The binder covers a patch where a helix meets a strand on the protein required for attachment to host cells from Rehaibacterium terrae. The patch has a hydrophobic centre and a rim bearing both acidic and basic side chains. The binder is a nanobody that approaches mainly through its CDR2 and CDR3 loops. All structures and binding effects here are computed, not measured, and may be mistaken.

Target sequence: MKRTWILVANRTHARLFMGCEGDDAVAELDAFVNPGAAQMPCPRHAPGTVHPQTEARFARRFALMLDAVLDQGRVERRYDRLLLAAPTPFLDVLRDSLSTPVRRKLVGECDSDLITLTPPEIAARLCPRLKAIA

Starting nanobody: QVQLVEYGGGSVQAGGYLRLSCVASGSTISGYVLGWYRQAPGKERELVASILLLDFTNYADSVKGRFTISRDNAKNTVYLQMNSLKPEDTAVYYCAARRLGYRDNIYWGQGTQVTVSS

In silico complex, binder last:
């Protein structure tokens, strides 16, 4: 049976799951926080708001770190297929940050911010998509 | 199979600083999430700081701006620089390592005491 990793992310948080392997269930393997987006007020240069280039820089850095996590799992042979769930525009940043070997494992995407969903809710949203691909 | 040993604990006055070191052996620290946890008497062990791939760091709110985690892969060592110490920072500090995607498989050091007097 093919093992599937599911990365649910937005610009500030990511949650990593394995599952959707016949029983429509997922198990959470790990979680990550993007400290740049949460810890970066810019009071001298941006009264009341964060500079758009600063946010874009932190989003790209977070996406690169997430690729490194996915690539480590690929090298260790911990999954065969990858599903991404993230809202646009972060989904585009994330996809474009994937290294070629990780991108080759990508079988689907979901353009939604699912970060607050429970594991059963994530499974209900995402596992049918994987069945449609098979 | 990674073994962790902490150094640099001790007693300081409030407002002082300490630098903790954690030397790893038995395995290289690449592929691990490294961190510092602390446990005060009668309290649960809590995450203080962690460092991930590409040197992404996370900090407990209580230490942000005062503590800095870093690592030196050549020395197989992780550090915690603790500035502006407060009495509530008094605890046993533990170095921890876990592989990405195995969040329940944590290797722990034996701990080092940090005491901050007012």

Residues are numbered sequentially along each chain, without an antibody numbering scheme.

## Step 1: p.Phe56Trp

Binder Phe56, in CDR2, rests against target Pro35, Arg61, Phe62 and Met65. With tryptophan there, the nanobody is predicted to bind far worse, and the starting design stays. No reliable complex emerges, so the new contacts are unknown. The double ring may be too bulky for this site.

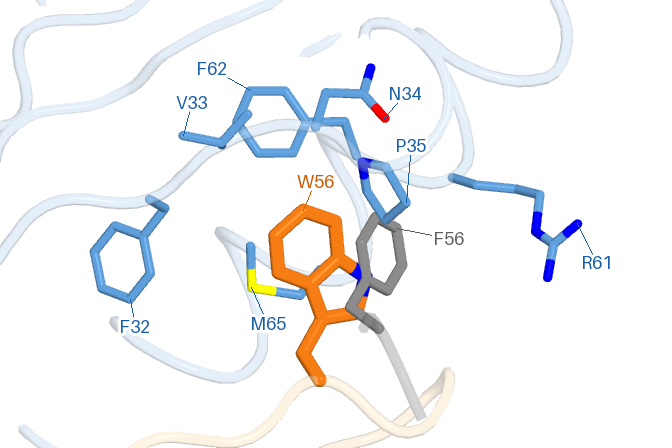
Binder p.Phe56Trp near target Pro35, Arg61, Phe62 and Met65, with the old side chain gray, the new one orange and target residues blue. The close-ups each come from a single predicted structure, whose polar contacts are dashed; a bond that most other predictions lack is treated as absent in the text.

## Step 2: p.Phe56Tyr

This replacement adds a hydroxyl to the same binder ring, between target Pro35 and the helix carrying Met65. The calculation strongly disfavors it, and it is dropped. Again the nanobody cannot be placed with confidence. Possibly the loop, with its present sequence, cannot position the hydroxyl beside a polar partner.

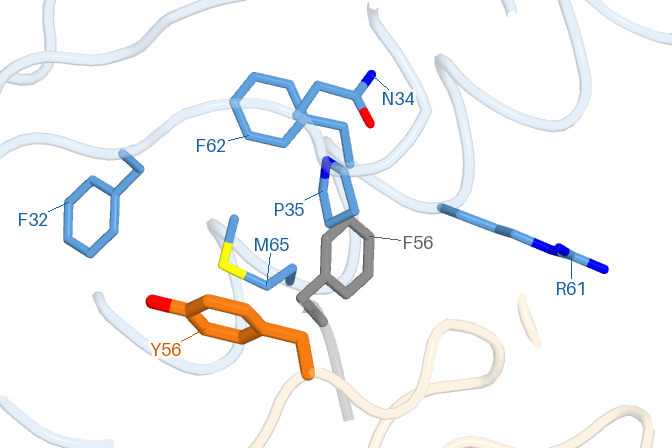
Binder p.Phe56Tyr among target Asn34, Pro35, Arg61, Phe62 and Met65.

## Step 3: p.Leu52Met

Binder Leu52, also in CDR2, touches target Phe32 and Met65 in the hydrophobic centre. Methionine is predicted to boost binding and gives the best design so far. It meets the same two residues, so the contacts alone do not explain the gain, although a flexible, unbranched chain may fit them more comfortably.

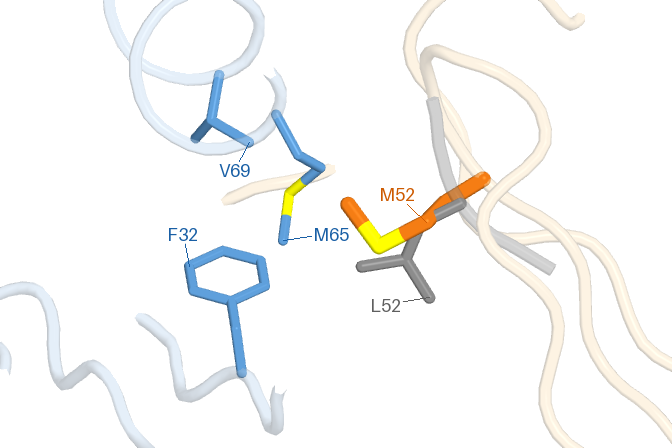
Binder p.Leu52Met beside target Phe32, Met65 and Val69.

## Step 4: p.Tyr102Glu

In the binder's CDR3, Tyr102 lies against target Arg78. Predicted affinity is higher with glutamate, which is carried forward alongside Met52. Glu102 forms a salt bridge with that arginine, and the charge pairing probably offers more than the ring's packing does.

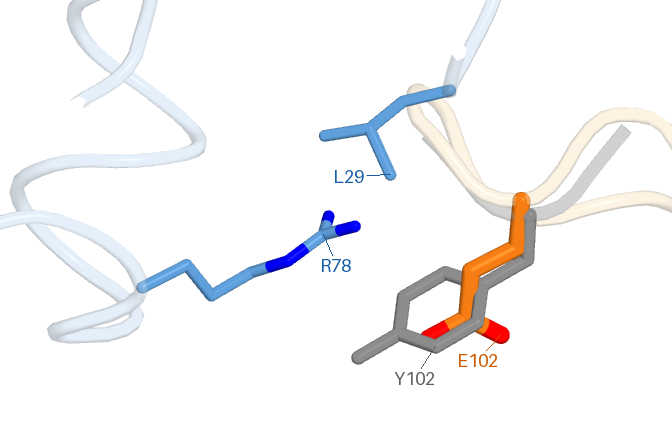
Binder p.Tyr102Glu with target Leu29 and Arg78.

## Step 5: p.Leu54Gly/p.Phe56Tyr/p.Leu100Ile

Binder Leu54 lies on target Leu64, Met65 and Ala68, and binder Phe56 on target Pro35, Arg61 and Met65. In CDR3, Leu100 touches target Phe32 and makes a backbone hydrogen bond to Arg78. The combination is predicted to bind better, and all three replacements are kept.

Gly54 only grazes target Ala68. Tyr56 hydrogen-bonds to target Asn34 and the Gly36 backbone, and adds packing against Asn34 and Phe62. Ile100 keeps the leucine's contacts and also reaches target Val69. Elsewhere, binder Leu53 gains target Gln72 and binder Asn58 gains target Pro35, while CDR3 loses the Glu102 salt bridge and backbone hydrogen bonds to target Arg78 and Leu29.

The tyrosine disfavored in step 2 now has polar partners, perhaps because glycine lets CDR2 settle differently. This step alone cannot divide the credit.

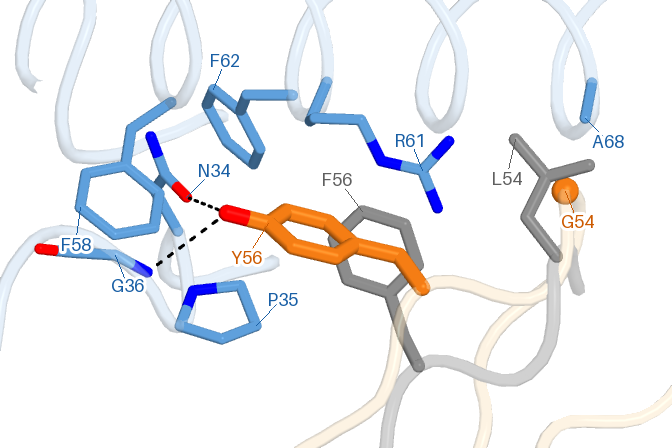
Binder p.Leu54Gly/p.Phe56Tyr with target Asn34, Pro35, Gly36, Arg61 and Ala68.

## Step 6: p.Arg103Glu

Binder Arg103, in CDR3, lies against target Glu28 and forms a salt bridge with it. Reversing the charge makes the nanobody much less likely to bind, by the model, so arginine stays. There is no dependable structure to inspect, but repulsion from target Glu28 and nearby Asp30 is a likely cause.

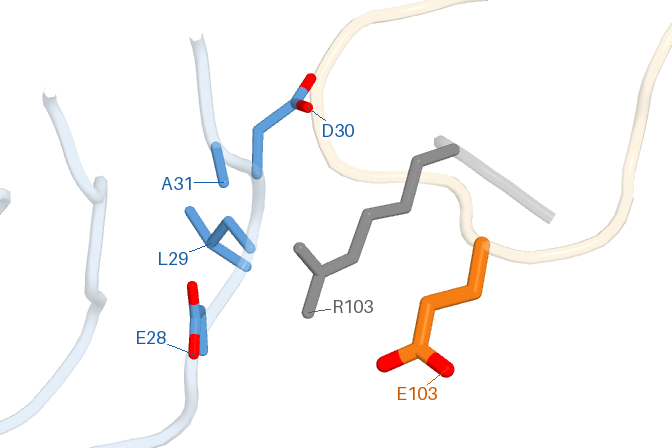
Binder p.Arg103Glu, laid onto the earlier design's pose, near target Glu28 and Asp30.

## Step 7: p.Leu53Ala

Binder Leu53, in CDR2, spans Ala68, Val69 and Gln72 on the target helix. Shortening it to alanine is predicted to diminish binding, and leucine is retained. Ala53 reaches only Ala68. Binder Tyr56 also picks up target Leu64 while losing Pro35 and both hydrogen bonds, which suggests that the leucine helps position the whole loop.

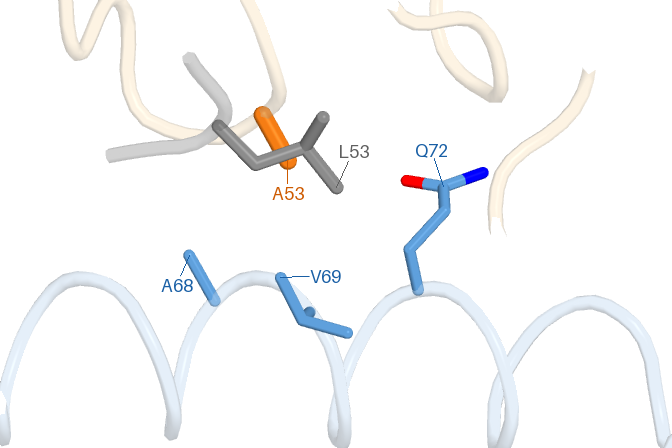
Binder p.Leu53Ala facing target Ala68, Val69 and Gln72.

## Step 8: p.Met52Tyr

In the best design so far, binder Met52 packs against target Met65 alone. The calculation favors tyrosine, which is carried forward. Tyr52 keeps that contact and extends to target Pro35, so its ring plausibly helps by bridging two nonpolar surfaces.

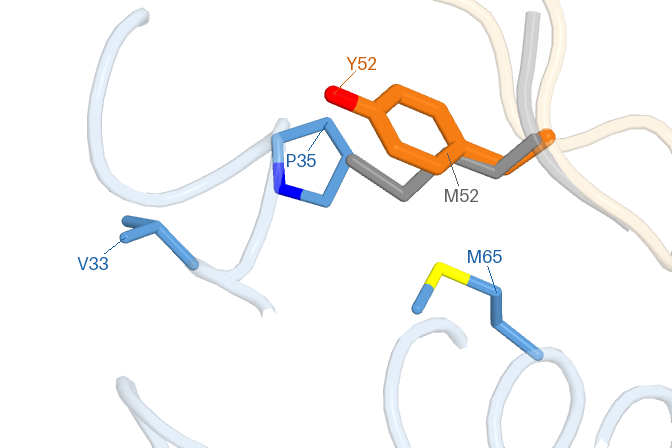
Binder p.Met52Tyr with target Val33, Pro35 and Met65.

## Step 9: p.Ser30His/p.Tyr52Trp/p.Leu53Asn

Binder Ser30, in CDR1, just brushes target Gln72. In CDR2, Tyr52 bridges target Pro35 and Met65, and Leu53 covers target Ala68, Val69 and Gln72. Predicted affinity is far lower with the three replacements, and none is kept. The model finds no convincing arrangement. A polar asparagine on the largely nonpolar helix face or an oversized tryptophan could be responsible, but their effects cannot be separated.

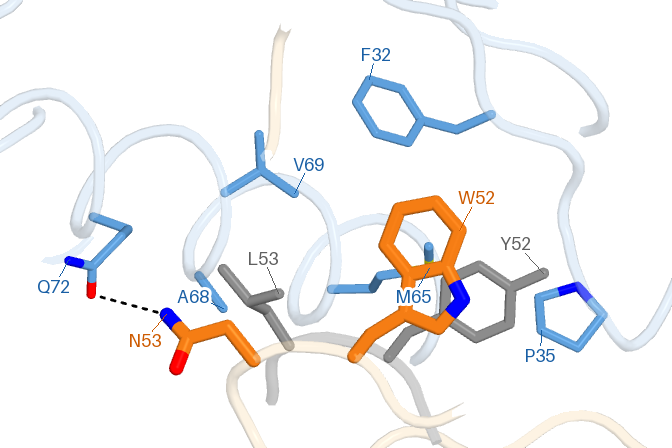
Binder p.Tyr52Trp/p.Leu53Asn near target Pro35, Met65, Ala68, Val69 and Gln72.

## Step 10: p.Tyr52Ile/p.Ile100Leu/p.Glu102Tyr

Binder Tyr52 touches target Pro35 and Met65, while binder Ile100 sits on target Phe32 and Val69. Binder Glu102 now scarcely reaches target Leu29 and Asp30. This set is strongly disfavored by the calculation and is discarded.

Ile52 holds only target Met65, Leu100 trades target Val69 for Gln72, and Tyr102 leans on target Arg78. Binder Tyr56 loses its packing on target Asn34 and its bond to Gly36. A looser CDR2 fit may contribute, though no single replacement can be blamed.

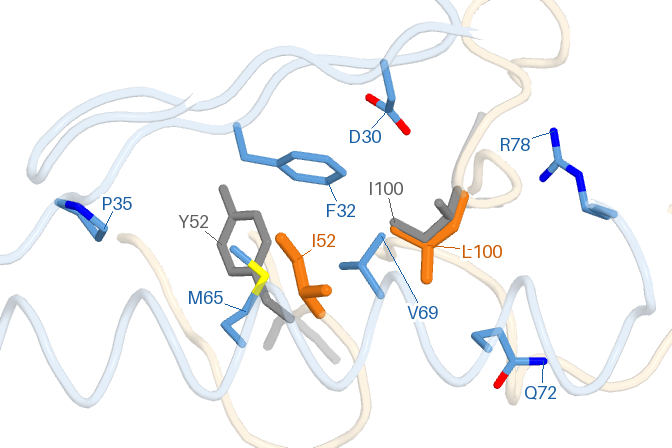
Binder p.Tyr52Ile/p.Ile100Leu with target Phe32, Pro35, Met65, Val69 and Gln72.

## Step 11: p.Ile100Leu

Here binder Ile100, which touches target Phe32 and Val69 and bonds through its backbone to Arg78, changes alone. The leucine version is predicted to bind worse, so isoleucine remains. Leucine keeps all three contacts, although binder Tyr56 stops packing on target Asn34. The local contacts do not explain the drop; isoleucine's branching near the backbone may suit the site better.

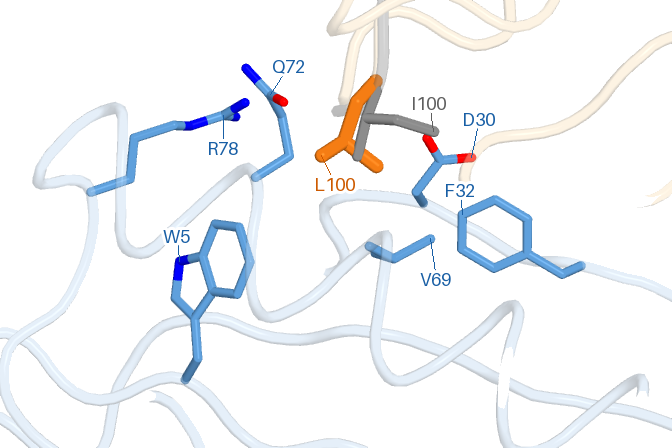
Binder p.Ile100Leu beside target Phe32, Val69 and Arg78.

## Step 12: p.Asp55Ala/p.Asn58Leu/p.Glu102Arg

In CDR2, Asp55 makes a backbone hydrogen bond to target Arg61, and Asn58 touches target Pro35 and hydrogen-bonds to Gln39. Binder Glu102 only skims target Leu29 and Asp30. Together the replacements are predicted to diminish binding sharply, leaving the best design so far unchanged.

No trustworthy pose results. Leucine cannot make asparagine's side-chain hydrogen bond, and the binder becomes more positive near target Arg61 and Arg78. Either effect could matter.

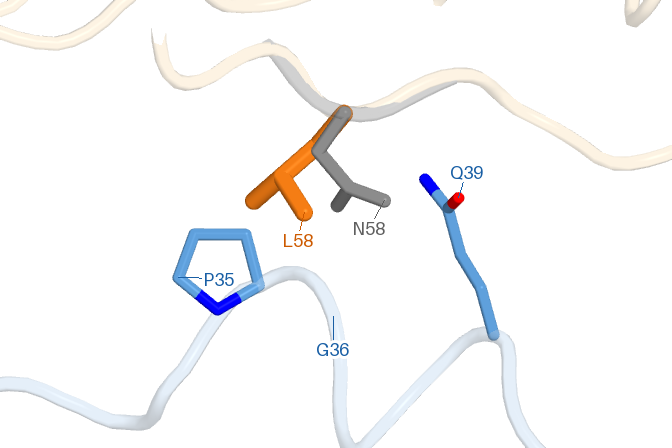
Binder p.Asn58Leu, laid onto the earlier design's pose, near target Pro35, Gly36 and Gln39.

## Step 13: p.Tyr56Phe

Binder Tyr56 hydrogen-bonds to target Asn34 and the Gly36 backbone while nestling among Asn34, Pro35, Arg61, Phe62 and Met65. Without its hydroxyl, predicted affinity is much lower, and tyrosine stays. Phe56 makes neither bond and touches target Arg61, Leu64 and Met65. In this version of the loop, the hydroxyl appears to anchor the ring beside target Pro35.

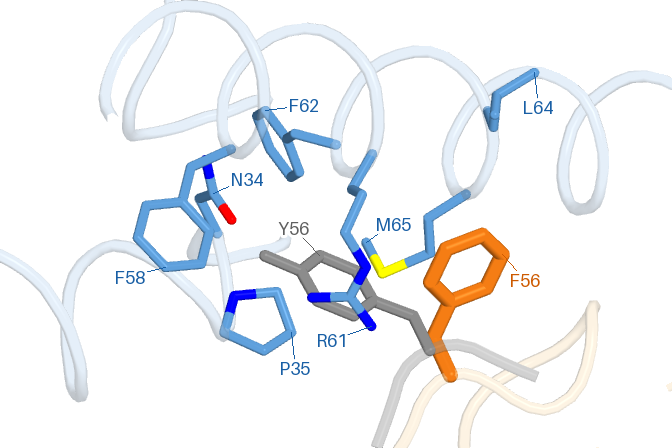
Binder p.Tyr56Phe among target Asn34, Pro35, Arg61, Leu64 and Met65.

## Step 14: p.Gly54Leu

Binder Gly54 now makes a backbone hydrogen bond to target Arg61. By the model, restoring leucine leaves the nanobody far less likely to bind, so glycine is retained.

Leu54 rests on target Leu64 and Ala68 but lacks that bond, and its neighbours rearrange. Binder Tyr52 exchanges target Pro35 for Phe32, Leu53 leaves target Gln72, and Tyr56 loses its bond to target Asn34 while gaining one to the Arg61 backbone. Together with step 2, this suggests that Tyr56 depends on the room or flexibility that Gly54 provides.

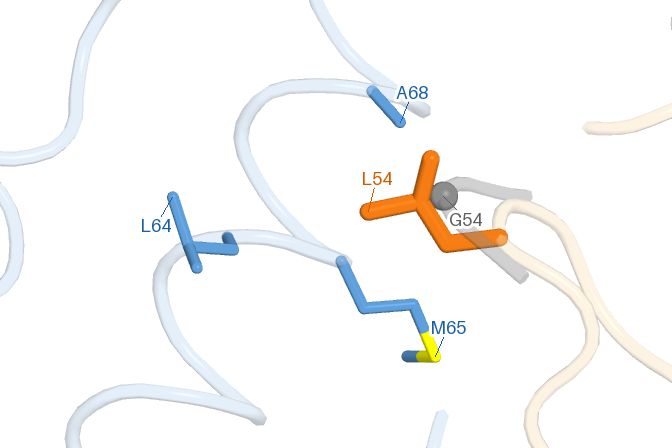
Binder p.Gly54Leu facing target Leu64, Met65 and Ala68.

## Step 15: p.Leu53Ile

Binder Leu53, lying across target Ala68, Val69 and Gln72, becomes its isomer. The variant is predicted to bind far worse and is set aside. Ile53 misses target Val69, binder Tyr52 loses target Pro35, and binder Tyr56 loses target Asn34. As with alanine, a poorer fit on the helix seems to displace the rest of CDR2.

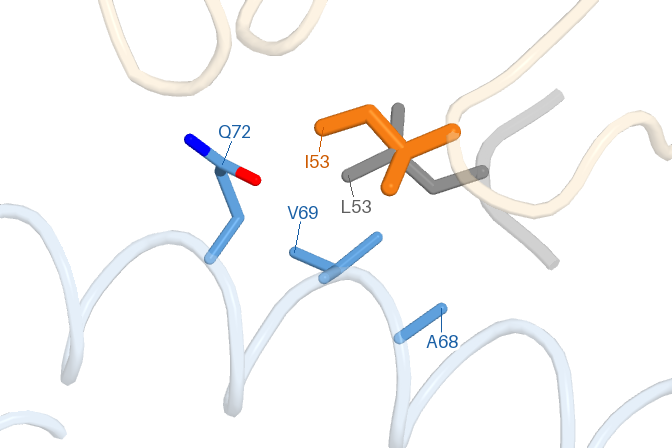
Binder p.Leu53Ile against target Ala68, Val69 and Gln72.

## The resulting design

The best design overall comes from step 8 and carries p.Leu52Tyr/p.Leu54Gly/p.Phe56Tyr/p.Leu100Ile/p.Tyr102Glu. It is predicted to bind far better than the starting nanobody, and its interface is modelled with confidence.

Final sequence: QVQLVEYGGGSVQAGGYLRLSCVASGSTISGYVLGWYRQAPGKERELVASIYLGDYTNYADSVKGRFTISRDNAKNTVYLQMNSLKPEDTAVYYCAARRIGERDNIYWGQGTQVTVSS

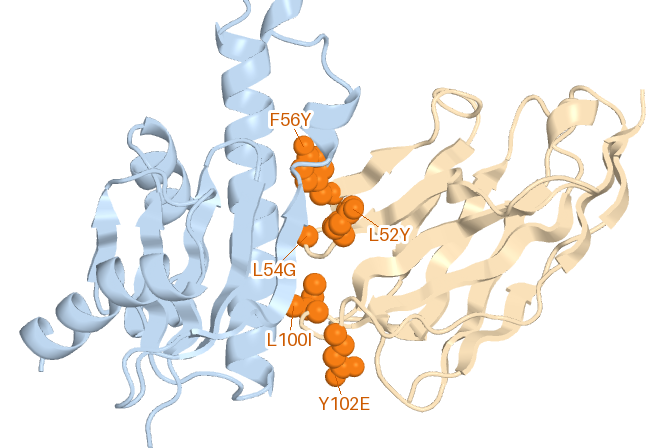
The final complex, with the target pale blue, the binder pale orange and side chains that differ from the start as orange spheres.

## What this target wants

The predictions favor a CDR2 that fits as a unit. Binder Tyr52 bridges target Pro35 and Met65, Leu53 lies along the target helix, and Tyr56 combines ring packing with hydrogen bonds to target Asn34 and Gly36. Tyr56 is favored alongside Gly54 and disfavored alongside Leu54, so these binder positions are best chosen together.

In CDR3, the predictions prefer isoleucine to leucine at position 100, over target Phe32 and Val69, and arginine to glutamate at 103, beside the target's acidic strand. Binder Arg98 and Arg99 pair with target Asp30 and Glu76 respectively, though neither is tested by replacement. Glu102 is favored when introduced, but its salt bridge does not persist, so the case for an acid there is less certain.

The calculations argue against shortening or rebranching binder Leu53, putting bulk at 54, removing the Tyr56 hydroxyl once Gly54 is present, and placing negative charge at 103. Tryptophan at 56 is also disfavored, at least in the starting loop.